The surface this binder covers is a run of mostly hydrophobic, proline-rich loops, bordered by strands and a helical segment. It belongs to a DUF3299 domain-containing protein from Saccharobesus litoralis. All structures and outcomes here are computer predictions, not lab measurements.

Target sequence: MVVQEQKEKPVTGYETIEWVKLIPKEDLDALMNPPEYLNDIQDGSEQDQFSNQVQNAIEAASNDTYQQALVSTKVLTEMNGKKIKIPGFIVPLEFDDEQNVIQFFLVPYFGACIHEPPPPPNQMIYVTYPKGLKVDDLYQAFWISGKLQTALFEDQLGTAAYTMNMDEFELF

Starting design, a 75-residue, three-helix minibinder: HPISPTGYQYSWMIRNLPANAGRLAETATPEEARALIERLEALERAARSGDDEELWRELRRQAEALKEFLRELAR

Folding the sequences together gives this model.
């Protein structure tokens, strides 16, 4: 039998996880129990809904647990350093000279044009891929694999509470 | 789906900023507020599409409302 140094390499398998494994229970519970004032907003026009959305976010700085969960950066520290595989949609942040995506947010749903609030930071992953990922269709979901890090990344388009240098991807 | 990648960035920023309005109202510096205004305007210039005028008009309207909020923070 060949005795090779290659047997000392770490296991490269990726654990498939769901997005719910990245959100702390207190944040998940808060999001699952939306407050009654959201019912009043739904009775208004589309223009009223947007203005009320901004005003409610301002008022939530006063300790509304639902609004705090929408922007929570709390992480599950046991996920740090894990090699994972997770499905999601790509929000481009940076492109290379060939217009391939080299930095992006991975998010659990295609949400830029829907009425639901965007995912909270602990439901977003900032992903880097210097080789460049060609995205022909923004509606395409991908499996993204790499080592997950509990690190805050802030950008003008959003905030992610997790980061990853992507090792592999495949079409969902 | 006529949306370009930069149009998607613009749409995403417009939809994401309201969720953070409370934090911005509490902690944003005038410099941060001005930088957000500049990014919205840069994305608007880069992402303009002629094919979906109704969507574009609505995005512009929401962006103007957000910039009004941000201008108050920038004072």
């Amino acid at each position: 039998m060949v005795v090779q140094e290659q047997k000392e390499k770490p296991v490269t398998g990726y654990e498939t996880i769901e997005w719910v494994k990245l959100i702390p229970k207190e944040d998940l519970d808060a999001l699952m129990n939306p407050p009654e004032y959201l019912n009043d907003i739904q009775d208004g026009s589309e223009q009223d809904q947007f203005s009320n959305q901004v005003q409610n976010a301002i008022e939530a700085a006063s300790n509304d647990t639902y609004q705090q969960a929408l922007v929570s950066t709390k992480v599950l520290t046991e996920m740090n350093g894990k090699k994972i595989k997770i499905p999601g949609f790509i929000v481009p942040l940076e492109f290379d000279d060939e217009q391939n995506v080299i930095q992006f947010f991975l998010v659990p749903y295609f949400g830029a044009c829907i009425h639901e609030p965007p995912p909270p930071p602990n439901q977003m992953i900032y992903v880097t891929y210097p080789k460049g990922l060609k995205v022909d269709d923004l509606y395409q979901a991908f499996w993204i694999s790499g080592k997950l890090q509990t690190a805050l990344f802030e950008d003008q388009l959003g905030t992610a509470a997790y980061t990853m240098n992507m090792d592999e991807f495949e079409l969902f | 789906h006529p949306i370009s990648p930069t149009g998607y960035q613009y749409s995403w920023m417009i939809r994401n900023l309201p969720a953070n309005a409370g934090r911005l109202a509490e902690t944003a510096t005038p410099e941060e507020a001005r930088a957000l205004i500049e990014r919205l305007e840069a994305l608007e210039r880069a992402a303009r599409s002629g094919d979906d005028e109704e969507l574009w008009r609505e995005l512009r309207r929401q962006a103007e409302a957000l910039k009004e909020f941000l201008r108050e923070l920038a004072r």

Each round mutates the template, meaning the best design so far, and is judged against it. Mutated residues are always the binder's, and the residues they touch are the target's.

Round 1 is E26R+L43D. E26 in helix 1 has no consistent contact, and L43 in helix 2 grazes L157. The pair is predicted to be very damaging, leaving no reliable binding mode. The contacts explain little, but aspartate at 43 may destabilize the binder's fold.

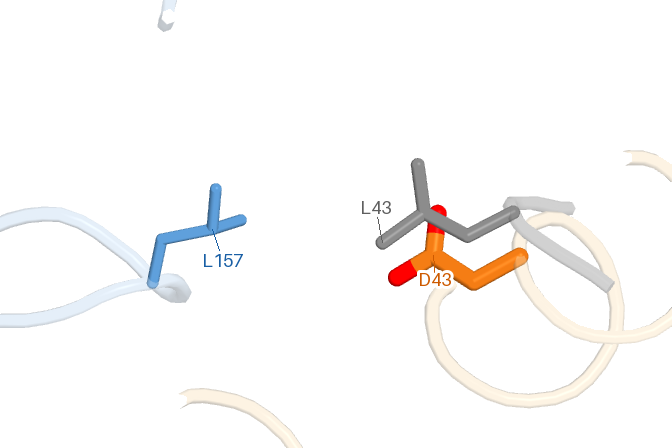
L43D on the template's pose near target L157, with the old side chain gray, the new one orange and target residues blue. Each close-up shows one of several predicted models, with close polar atoms joined by dashes; the text goes by what most predictions agree on, which may be fewer bonds.

Round 2 tries I14M+L36Q. I14 in helix 1 brushes F50, while L36 in helix 2 rests against Q156. The result is a far poorer predicted binder, perhaps because both side chains help hold the helices together.

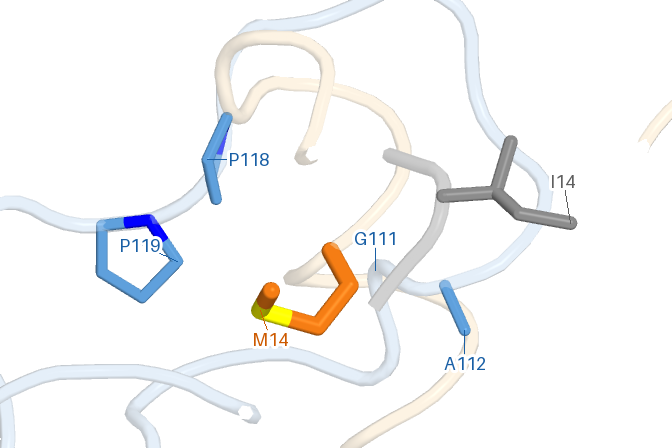
I14M on the template's pose, near target G111, A112, P118 and P119.

In round 3, Y8E+L36I replaces that leucine and a helix 1 tyrosine nestled among V91, P92, F110 and L138. This is expected to hurt badly. A carboxylate probably suits that greasy pocket poorly, though L36I may contribute.

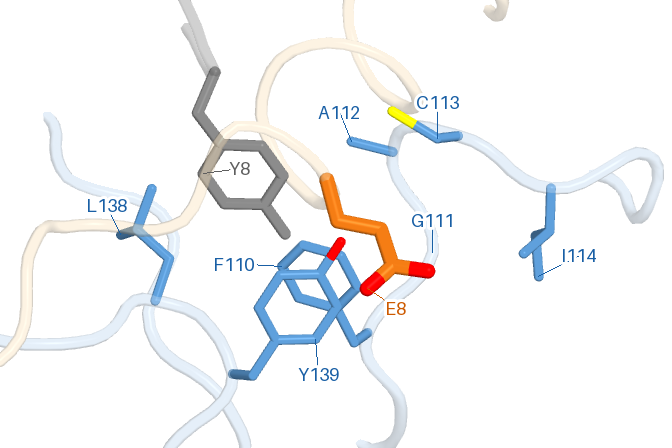
Y8E on the template's pose, near target F110, G111 and L138.

Round 4, I3L+N20L, alters light contacts from the N-terminal loop to L138 and from helix 1 to V71. By the model, binding becomes much less likely, which such marginal contacts don't explain.

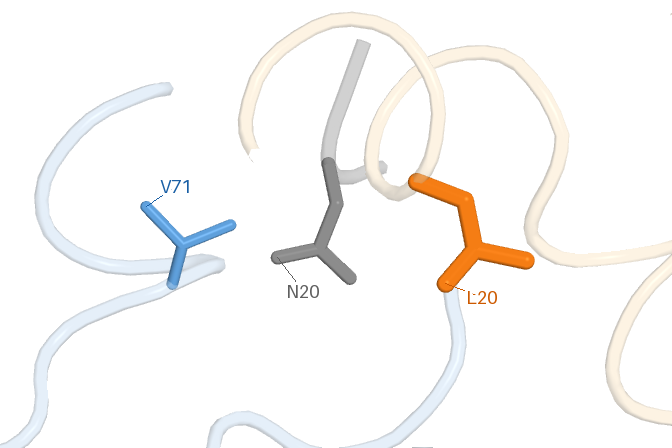
N20L on the template's pose, beside target V71.

Round 5 combines W12S+R15Q+P18A+L43V. In helix 1, W12 lies among V91, V107, G111, P119, M124 and L157, and P18 meets F50, Q53 and V54. R15 and L43 make only glancing contact. The predicted damage is severe. Losing the large indole is a plausible cause, but it isn't tested alone.

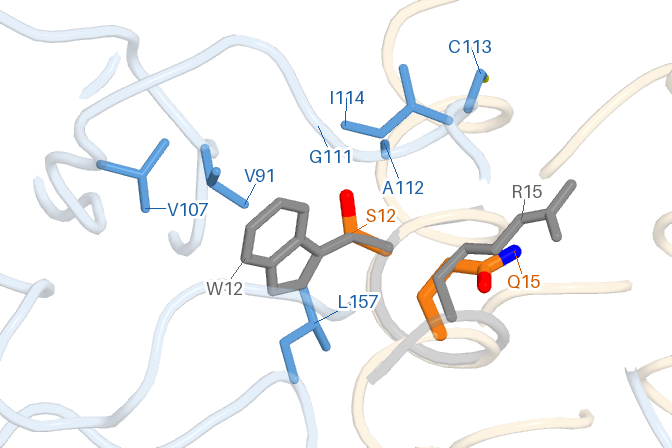
W12S+R15Q on the template's pose, near target V91, V107, I114 and L157.

Round 6 is N16H+R39G. N16 in helix 1 touches P118, and R39 in helix 2 hydrogen-bonds to Q156. The variant is a much poorer predicted binder, so the starting design remains the template. Glycine cannot make that bond and may also loosen the helix.

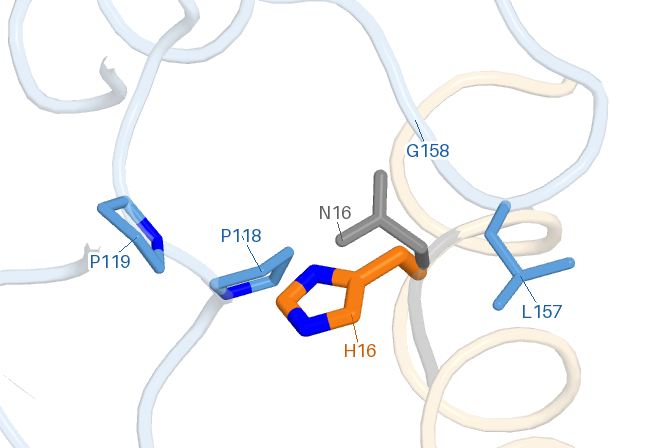
N16H on the template's pose, near target P118, P119 and L157.

Round 7 brings R61H+L66W to helix 3, where R61 touches Q47 and L66 touches F50. This is a better predicted binder and becomes the template. H61 now sits against F50, while W66 covers V54 and A57. Helix 1 adjusts too: binder W12 gains P118 but loses its hydrogen bond to the L157 backbone, and binder N16 bonds to the Q156 backbone. The new rings probably cover the target's hydrophobic helix face more fully, though their effects can't be separated.

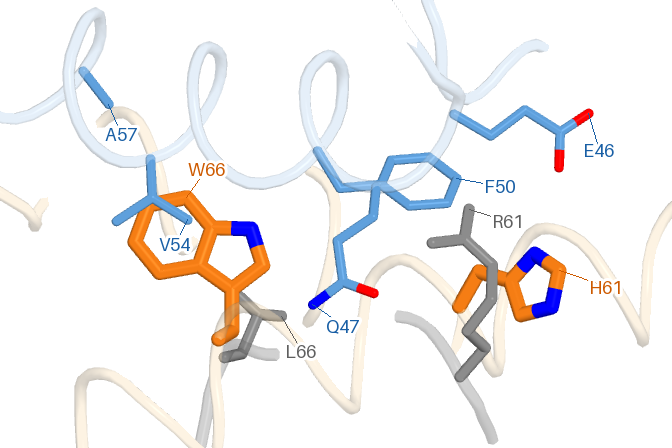
R61H+L66W with target Q47, F50, V54 and A57.

Round 8 tests N16D+P18V+A19Q+Q62L. N16 has that backbone bond, P18 and A19 skim A57 and V71, and Q62 in helix 3 bonds to Q53 and touches I114. The set is expected to hurt greatly. Neither aspartate nor leucine has a side-chain hydrogen-bond donor, which may matter.

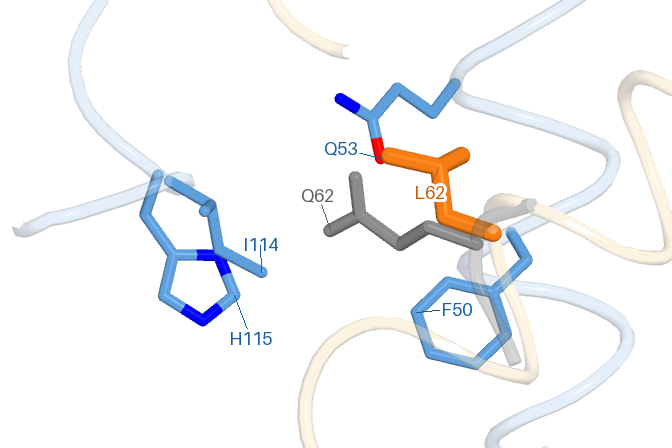
Q62L on the template's pose, near target Q53, I114 and H115.

Round 9 makes P2A+Q9N+L55V+E58K. Q9 in helix 1 hydrogen-bonds to the P92 backbone, and E58 in helix 3 to H115, while P2 and L55 hardly reach the target. The model finds binding far less likely. Asparagine may be too short for the first bond, and lysine reverses the charge at the second.

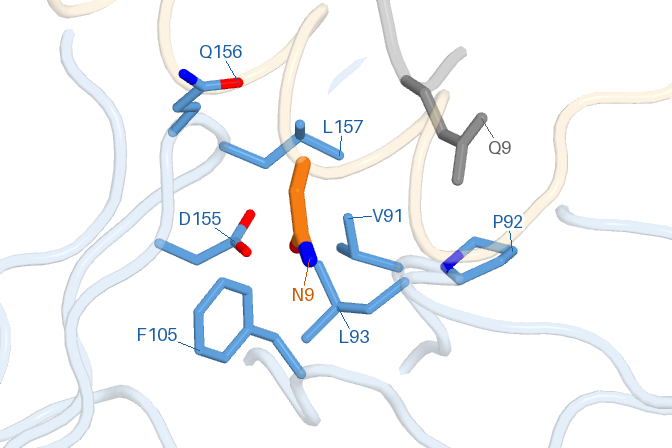
Q9N on the template's pose, near target P92, L93 and L157.

Round 10 is I3F+A19R+H61Q+Q62R. I3 and A19 graze L138 and V71, H61 leans on F50, and Q62 bonds to Q53. The combination is predicted to be advantageous, and all four mutations enter the template. R19 hydrogen-bonds to the backbones of L70 and P119 while lying along V71 and P118. R62 bonds to H115 and touches Q53 and I114, Q61 keeps F50, and F3 stays peripheral. Binder L55 also gains I114, and binder W66 a bond to Q53. The arginines may help by laying long stems over the surface and delivering donors at their tips, but neither is tested alone.

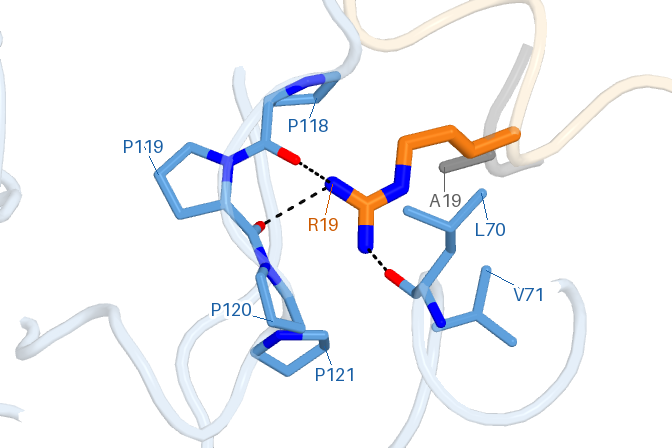
A19R with target L70, V71, P118 and P119.

Round 11 tries P2Y+R19K+L59P+A65S. Besides R19's backbone bonds, this involves P2 against Y139, L59 against I114 and A65 against Q53. It gives a far poorer predicted binder. Proline probably disrupts helix 3, and lysine may not bridge backbone groups as arginine does.

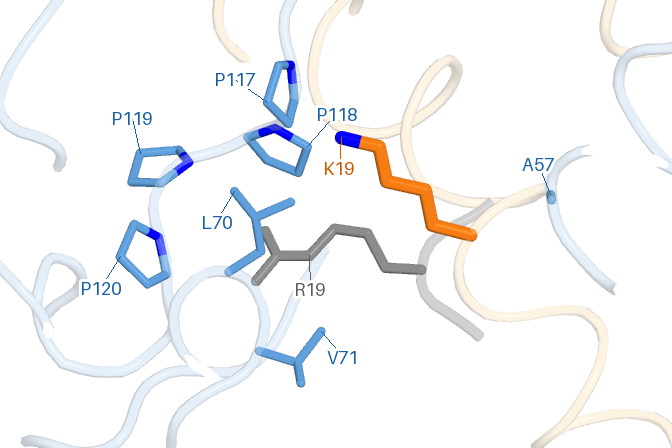
R19K on the template's pose, near target L70, V71 and P119.

In round 12, the mutations are H1I+E58Y+R62T+W66L. H1 is marginal, E58 and R62 both bond to H115, and W66 covers V54 and A57. Heavy damage is predicted. Replacing both partners of target H115 while shrinking the tryptophan may leave helix 3 poorly anchored.

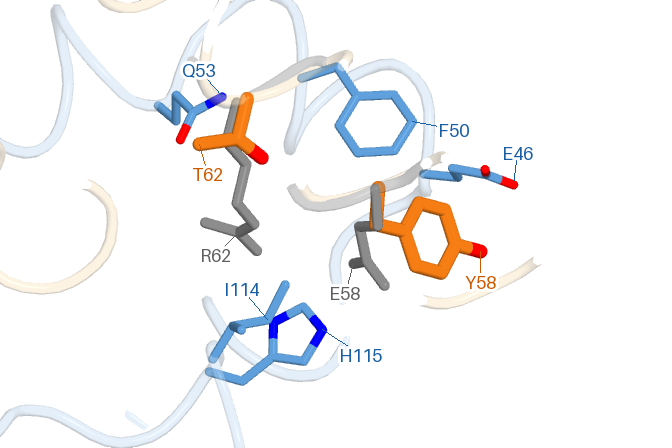
E58Y+R62T on the template's pose, near target F50, I114 and H115.

Round 13 is M13E+R19Y+E58Y+A65N. M13 in helix 1 lies against Q156 and L157, R19 and E58 make the bonds just described, and A65 meets Q53. By the model, this variant is much less likely to bind. A charge beside target L157 and the loss of those bonds are both plausible causes.

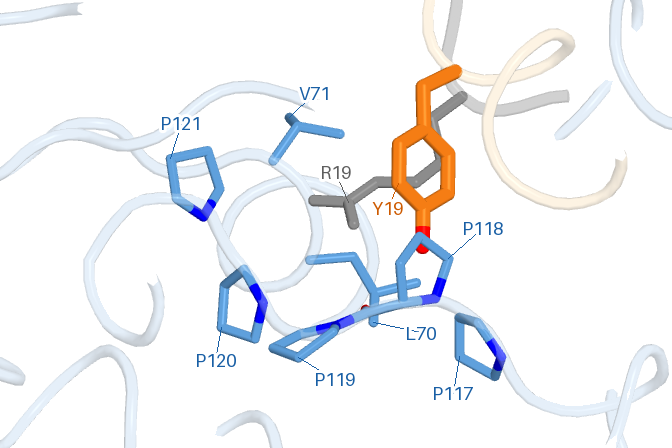
R19Y on the template's pose, near target L70, V71 and P118.

Round 14 combines H1D+P18F+L36V+L55V. H1 brushes D137 and L138, P18 brushes A57, and the leucines meet Q156 and I114. These mutations are expected to hurt considerably. Aspartate could repel target D137, and valine is both shorter and less suited to helices than leucine.

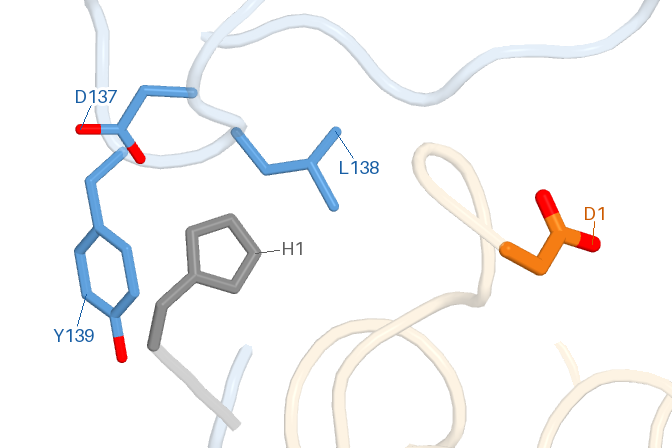
H1D on the template's pose, near target D137, L138 and Y139.

Round 15 tests F3L+L36N+R39I+R62Q. F3 is peripheral, L36 and R39 hold Q156, and R62 bonds to H115. A much poorer predicted binder results. Since earlier templates carried Q62, suspicion falls more on the helix 2 mutations.

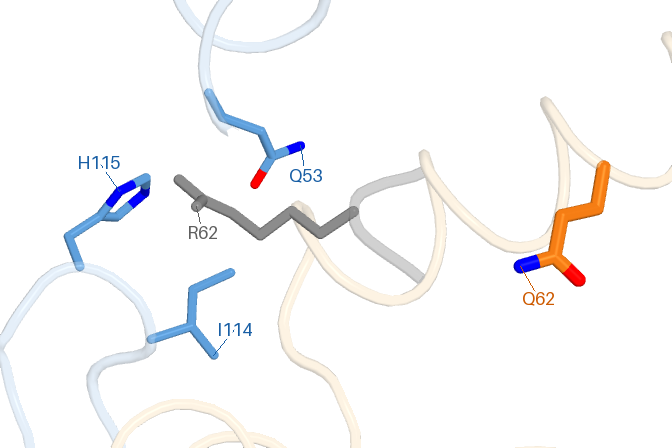
R62Q on the template's pose, near target Q53, I114 and H115.

Round 16, L55V+L59V, changes two helix 3 leucines that both press against I114. Though chemically mild, it is predicted to be highly damaging, with no dependable placement on the target. The valines may fall short of target I114 or weaken the helix.

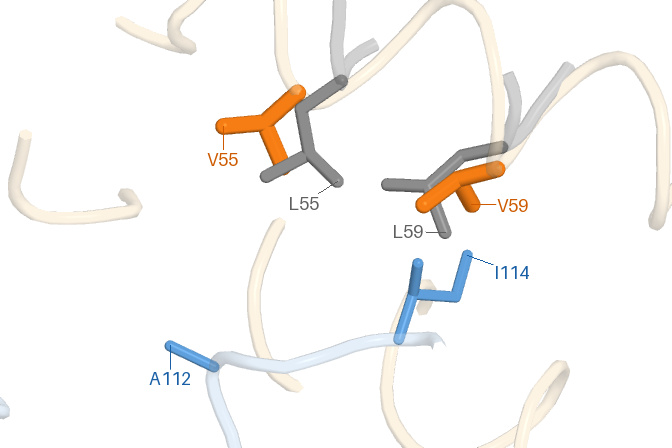
L55V+L59V with target A112 and I114.

Round 17 makes R19H+A21N+R39Q+R62Y. A21 in helix 1 fits against A57 and I58, and each arginine hydrogen-bonds to the target. The model makes binding far less likely. The replacements probably miss the arginines' bonds, and asparagine may crowd a snug hydrophobic spot.

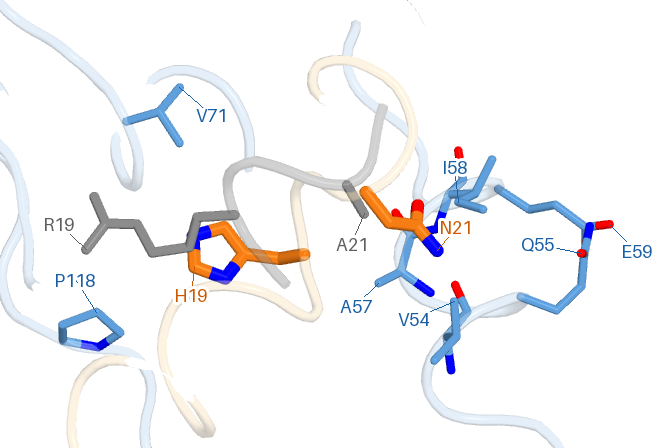
R19H+A21N on the template's pose, near target A57, I58, V71 and P118.

Round 18 is Y8N+R15Q+N16V+R62Q. Y8 fills its pocket, R15 bonds to the backbones of G111, E116 and P117, N16 to that of Q156, and R62 to H115. This is a far poorer predicted binder. It is modelled in a different pose, with binder N8 on target E18 and W19, Q15 on P120, V16 on Y109, and Q62 bonded to the M32 backbone. The move probably reflects lost anchors at the original site.

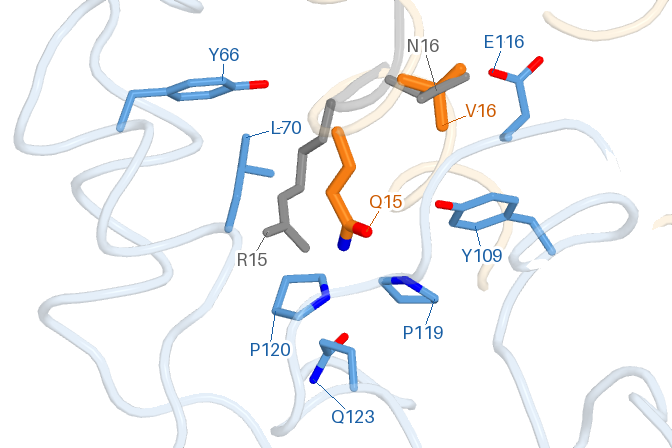
R15Q+N16V with the old binder laid onto the new pose, near target Y109, E116 and P120.

The best design is the round 10 template, I3F+A19R+R61Q+Q62R+L66W relative to the start. It is a far better predicted binder than the starting design, with a confidently modelled interface.

Its sequence: HPFSPTGYQYSWMIRNLPRNAGRLAETATPEEARALIERLEALERAARSGDDEELWRELRQRAEAWKEFLRELAR

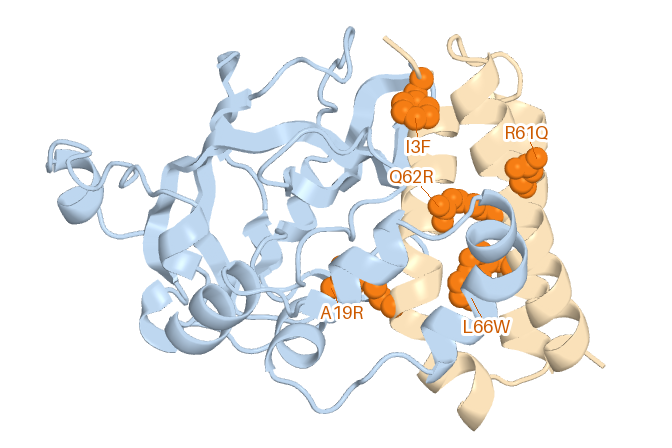
The whole final complex, with the target pale blue, the binder pale orange and side chains that differ from the start as orange spheres.

Because the mutations came in groups, the preferences at each position are inferences. On helix 1, the predictions favor aromatics at 8 and 12 for the hydrophobic patch around target V91, with methionine at 13 and a small residue at 21. They also favor side chains that bond to exposed target backbone: binder Q9, R15, N16 and R19. On helix 2, leucine at 36 and arginine at 39 hold target Q156. On helix 3, the favored set is leucines at 55 and 59 against target I114, glutamate at 58 and arginine at 62 for target H115, and tryptophan at 66 over target V54 and A57. The predictions argue against shrinking the aromatic anchors, putting charges at hydrophobic positions, shortening the hydrogen-bonding side chains, and introducing proline, glycine or valine at the helical contact positions.